# Side-chain preferences of a minibinder against a macro domain-containing protein

The starting design was a 91-residue minibinder that laid two helices against its target, a macro domain-containing protein. All structures and effects on binding came from computation, not experiment.

Target: MIRAIVGDLTKVEGVEYICNAANGIGPMGGGVAAAIRRAGGRVIEEEAIRICQAQDPQPGDLYVTGAGTLPFRGVIHLVTMKQPAGQTSYAIVRQCLERLITYCREHGIKHVALPALGTGVGGLDKGKVAKLFREVLEPVMDVEFVVVDIDESFIQQV

Starting design: QHHHHLSSSSSEEEEEQIRAKIQYLQEYGEYVKEYLRERRRRRRRRRRRRRRSRRSRSRSEEEELEEIVERFLIEIALQIAELERLLELLQ

In silico complex, binder last:
Amino acid sequence: MIRAIVGDLTKVEGVEYICNAANGIGPMGGGVAAAIRRAGGRVIEEEAIRICQAQDPQPGDLYVTGAGTLPFRGVIHLVTMKQPAGQTSYAIVRQCLERLITYCREHGIKHVALPALGTGVGGLDKGKVAKLFREVLEPVMDVEFVVVDIDESFIQQV
Amino acid sequence: QHHHHLSSSSSEEEEEQIRAKIQYLQEYGEYVKEYLRERRRRRRRRRRRRRRSRRSRSRSEEEELEEIVERFLIEIALQIAELERLLELLQ
Repeated sequence: MIRAIVGDLTKVEGVEYICNAANGIGPMGGGVAAAIRRAGGRVIEEEAIRICQAQDPQPGDLYVTGAGTLPFRGVIHLVTMKQPAGQTSYAIVRQCLERLITYCREHGIKHVALPALGTGVGGLDKGKVAKLFREVLEPVMDVEFVVVDIDESFIQQV
Repeated sequence: QHHHHLSSSSSEEEEEQIRAKIQYLQEYGEYVKEYLRERRRRRRRRRRRRRRSRRSRSRSEEEELEEIVERFLIEIALQIAELERLLELLQ
């Protein structure tokens, strides 16, 4: 199940986890990652860096940190690119979404929020990403995915 | 297939994306430098307070994290250089 809201991901209500549009090295210096770091605190970023050093996640992977001061059970980092401003693809985004579904089912997560993936510095087309979100997430009946982004033009296409 | 700048809008879009990535990485690098400066200030304040530390492992972990973050600055610089090279090739 999917629904979409224009707004600040860090302030969304009624979800257990929020997702980050992450790189594979950990620092949360720009985009939605910076918003999460600012709102929840540097402890999130410090944990992300340690996990990335230990696990070396690749594009398409996910890893999980705490949420710092944010009122969520944690942050699910969807790795869309290895390096900041690196390369991504619709296939990588699809893999992130599929692994998100699996993670939610394995951990009994029923409500999760996520931003646009790969549409900013990643350069992917907003319409194609929105279509991909609908195709992958809408058929999932046991998890509610709340797409939250400040970009109204992206949200309207979800 | 040698094109002038006027003959390819796809080349202009590619150049624009590369420039956007460079700008993003420059801003990201400034963030990482500021992060390191803040950690150094926190370390200096703790030393001045002369607090007895029972966690030498804790200090080692903090220093390791700083070293990792310093390596990110090198990687960012290398990324910017490669993108600048690609931009020159599109000219």

Helix 1 ran from the target's loops around V121, A85 and G29 to a charged patch formed by target R37, R42, E45 and E46. Helix 2 rested against target I25, P27, E46, I49 and Q53. Each design below changed binder residues in the working design, the best one found up to that point.

## 1. Q17L

Q17L was predicted to strengthen binding and was carried forward. Glutamine had hydrogen-bonded to the backbone of target V121, whereas leucine lay against V121 and G123, suggesting that this loop suited nonpolar contact.

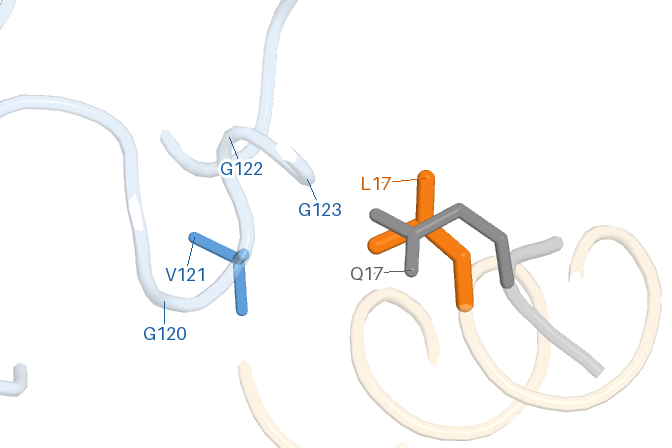
Q17L near target V121 and G123, with the old side chain gray, the new one orange and target residues blue. Each close-up shows one of several predicted models, with close polar atoms joined by dashes; the text counts only contacts that most of the models share.

## 2. Y24F

Y24F was predicted to be neutral and was not kept. The ring still touched target G30, A85 and V121, so the lost hydrogen bond to the G30 backbone apparently mattered little.

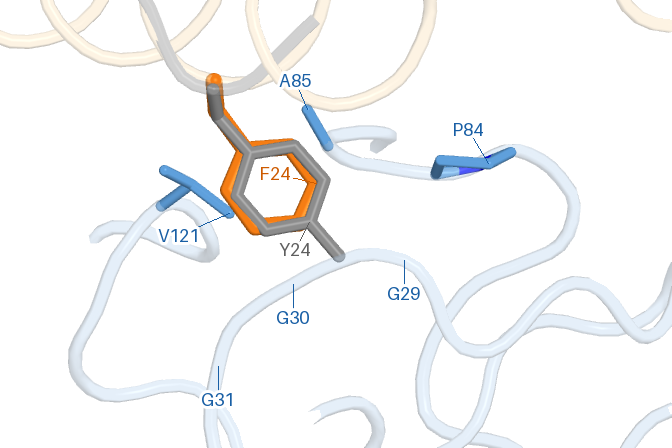
Y24F beside target G30, A85 and V121.

## 3. K21F+E38R+E61D

K21F+E38R+E61D was predicted to be strongly deleterious and was discarded. The binder could not be placed reliably, leaving its new contacts unknown. K21 had hydrogen-bonded to the backbone of target A85 and G86, and E38 had paired with target R42; neither replacement side chain could do the same.

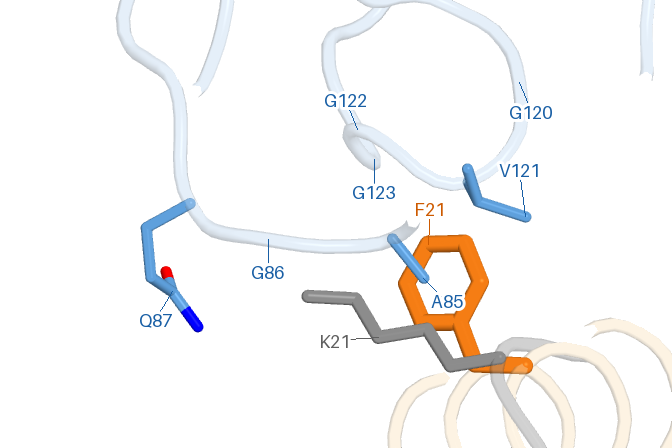
K21F overlaid on the earlier pose, near target A85, G86 and V121.

## 4. L17R+Y35E+E75D

Predicted binding weakened with L17R+Y35E+E75D, so the working design stood. R17 lost leucine's loop contacts, K21 lost its backbone hydrogen bonds, and D75 made no lasting contact. E35 formed a salt bridge with target R42 but approached target E45, where repulsion may have offset the gain.

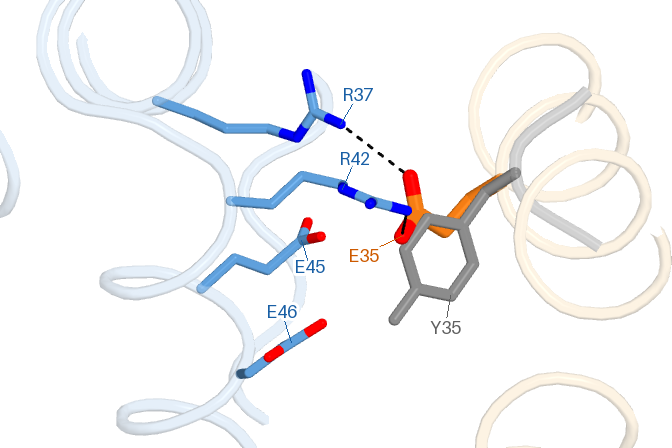
Y35E among target R42, E45 and E46.

## 5. Y28H

Y28H left predicted binding essentially unchanged and was not adopted. Histidine retained contact with target P27 and G29 and added P84, so a smaller ring seemed adequate in this setting.

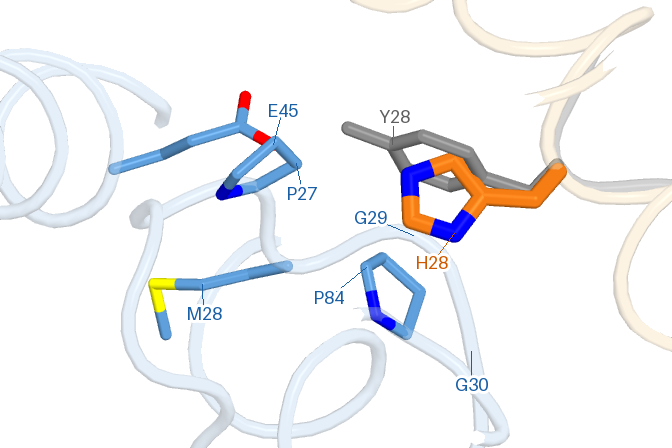
Y28H beside target P27, G29 and P84.

## 6. Y24F+V69M+L89E

Y24F+V69M+L89E was predicted to be beneficial and became the working design. On helix 2, V69 had only grazed target I49, while the longer methionine rested on both I49 and P27. F24 stayed against target G30 and V121, E89 lay outside the interface, and binder Y28 gained hydrogen bonds to target N23 and the backbone of P27 and G29. Since Y24F alone had been neutral, M69 was a plausible contributor, though it was not tested separately.

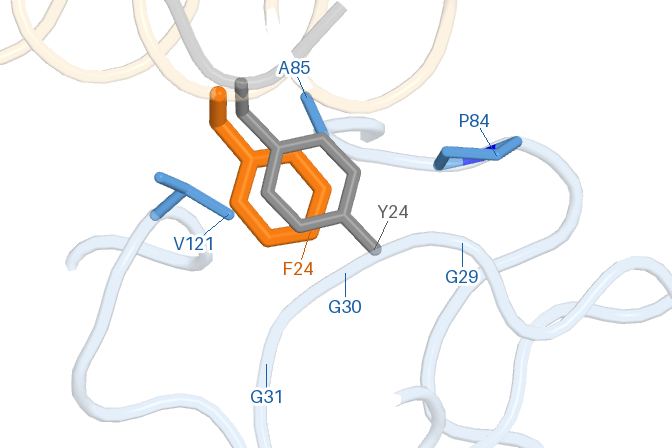
Y24F near target G30, P84 and V121.

## 7. F24L+Y35I+E38I+E61R

F24L+Y35I+E38I+E61R was predicted to weaken binding greatly and was dropped. Salt bridges from E38 to target R42 and from E61 to target R50 disappeared, and R61 put a positive charge beside R50. L24 touched target A85 instead of G30, while I35 remained on target R42. Poorer charge pairing probably contributed, as may the loss of the ring at 24.

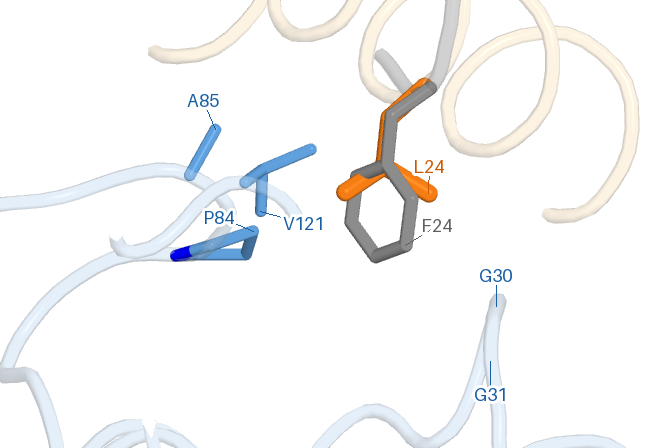
F24L near target G30, A85 and V121.

## 8. L17K+K21V+I68N

A large predicted loss of binding ruled out L17K+K21V+I68N. K17 no longer held target V121 and G123, and V21 merely brushed target A85, without lysine's hydrogen bonds. The polar N68 gave up target I49 and Q53, so both helices lost contacts.

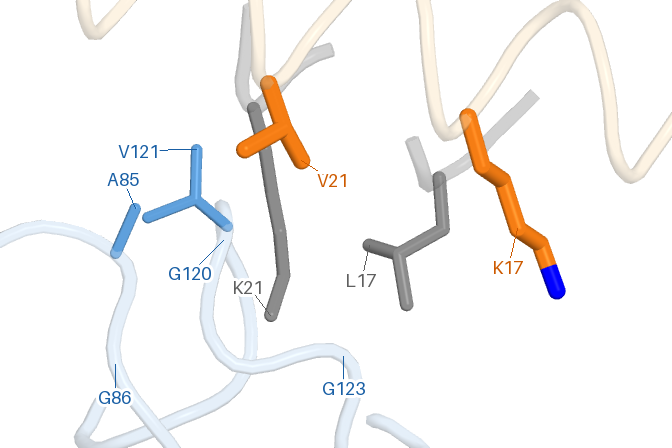
K21V and L17K near target A85, G86, V121 and G123.

## 9. L65F

L65F alone was predicted to be strongly deleterious and was rejected. Both side chains lay against target E46 and I49, so the contacts did not explain the result. The larger, rigid ring may have fitted poorly against the target helix.

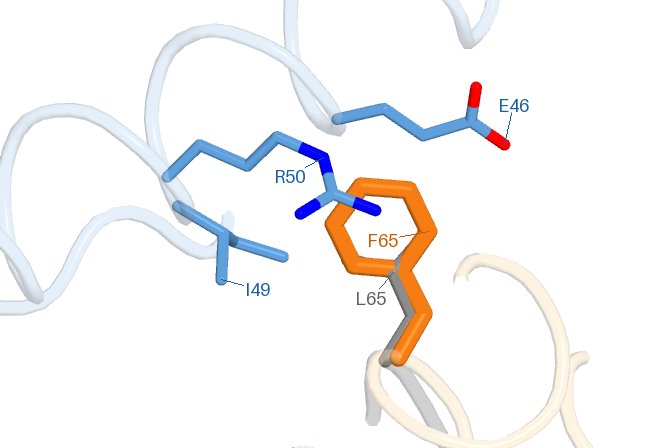
L65F beside target E46, I49 and R50.

## 10. L17F+Y31R+L65E+F72M

With L17F+Y31R+L65E+F72M, predicted binding weakened sharply, and nothing was retained. No dependable arrangement of the complex emerged. In the earlier geometry, R31 would have neared target R37 and E65 target E46, making repulsion one possible cause.

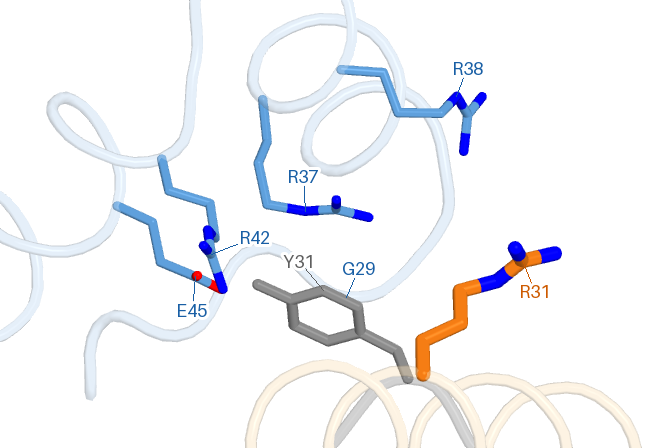
Y31R overlaid on the earlier pose, near target R37, R42 and E45.

## 11. Y31G+E38I+R39Q+I68M

Y31G+E38I+R39Q+I68M was predicted to be highly deleterious and was set aside. Glycine lost tyrosine's contacts with target G29, R37 and E45, while I38 and Q39 forfeited salt bridges to target R42 and E46. M68 kept isoleucine's partners, which pointed to the charged patch as the likelier source of the loss.

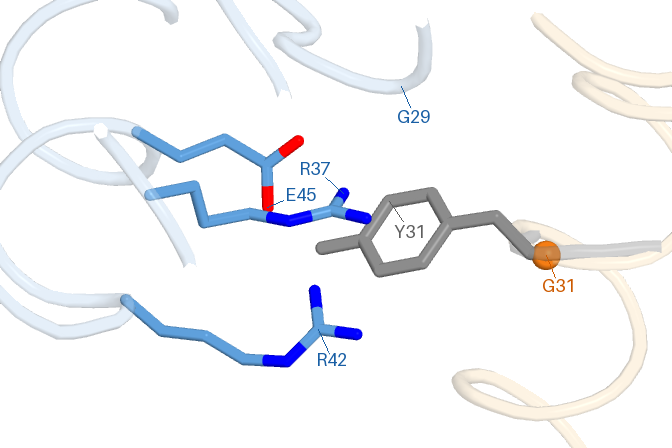
Y31G near target G29, R37 and E45.

## 12. Y31D+E38D+I68L

The prediction for Y31D+E38D+I68L was neutral, leaving the working design in place. D31 still touched target G29 and formed salt bridges with target R37 and R42, although it lay near target E45. These bridges may have compensated for the shorter D38 losing target R42 and for L68 losing target I49.

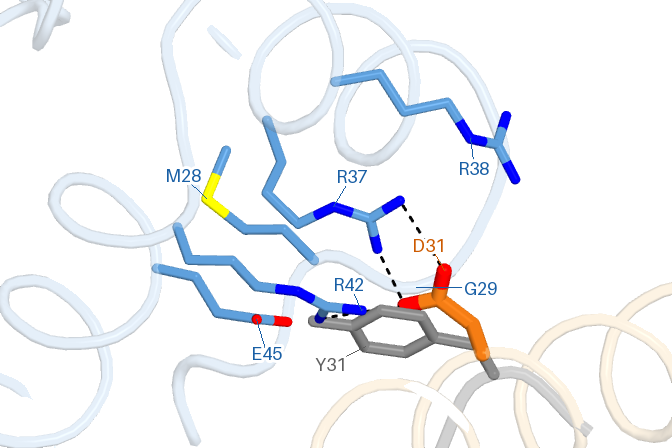
Y31D among target R37, R42 and E45.

## 13. L65V+I68V+F72L+Q79M

L65V+I68V+F72L+Q79M was predicted to strengthen binding, and all four changes were kept. Three helix 2 side chains shrank without losing partners: V65 held target E46 and I49, V68 held target I49 and Q53 and added P27, and L72 held target I25, P27 and P84. M79 remained peripheral. Binder F24 also gained target P84, and M69 target E45, suggesting that reduced bulk let the helices settle more snugly.

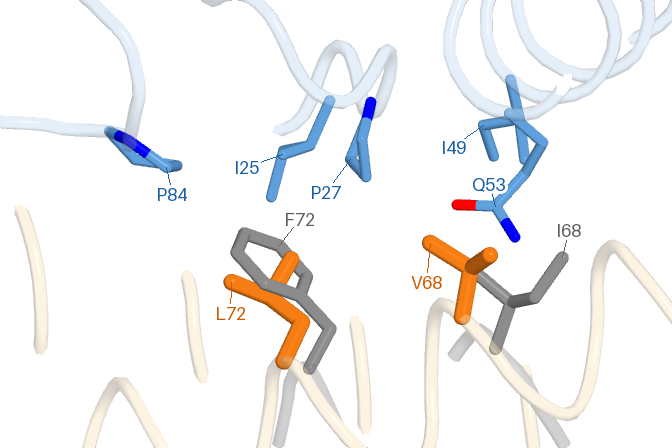
F72L and I68V beside target I25, P27, I49, Q53 and P84.

## 14. V32L+Y35R+E64M

V32L+Y35R+E64M made no appreciable difference to predicted binding and was not carried forward. R35 paired with target E45 and E46 but sat beside the like-charged target R42. M64 reached target I49, R50 and Q53, and L32 skimmed target P27. Contacts lost by binder V65 and M69 may have cancelled these gains.

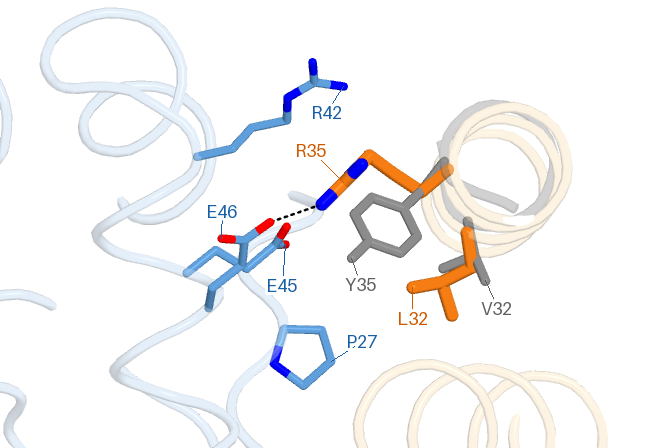
Y35R and V32L near target P27, R42, E45 and E46.

## 15. L17W+K21F+Y28H+Y35L

L17W+K21F+Y28H+Y35L was predicted to weaken binding severely and was discarded. The binder's position was uncertain, as in design 3, which also contained K21F. That cast suspicion on K21F, but tryptophan also added bulk at 17, and Y28 by now had hydrogen bonds to lose that it had lacked in design 5's comparison.

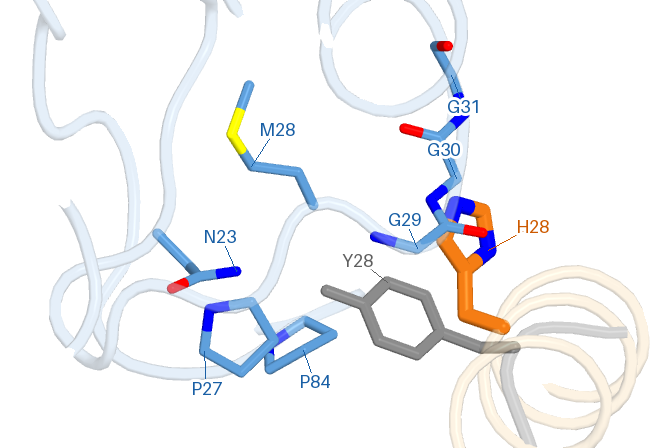
Y28H overlaid on the earlier pose, near target N23, P27 and G29.

## The final design and what the target favored

Design 13 was the best overall, carrying Q17L+Y24F+L65V+I68V+V69M+F72L+Q79M+L89E. It was predicted to bind far more strongly than the starting design, with a confidently modelled interface.

Final design: QHHHHLSSSSSEEEEELIRAKIQFLQEYGEYVKEYLRERRRRRRRRRRRRRRSRRSRSRSEEEEVEEVMERLLIEIALMIAELERLLEELQ

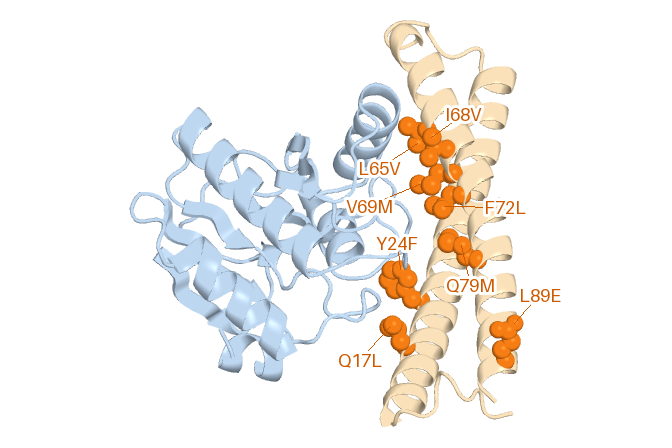
The final complex, with the target pale blue, the binder pale orange and changed side chains as orange spheres.

Along helix 1, the predictions favored leucine at 17 against target V121 and G123, lysine at 21 to bond the backbone of target A85 and G86, and aromatic rings at 24 and 28 over the target's glycine-rich loop. At the charged patch, they favored tyrosine or possibly aspartate at 31, with an acidic side chain within reach of target R42. On helix 2, they favored modest aliphatic side chains at 65, 68 and 72 and methionine at 69, together covering target I25, P27 and I49.

The clearest change to avoid was phenylalanine at 65. Designs with several changes also argued, less directly, against positive charge at 17 or 61, nonpolar replacements for K21, and stripping the target's charged patch of its partners.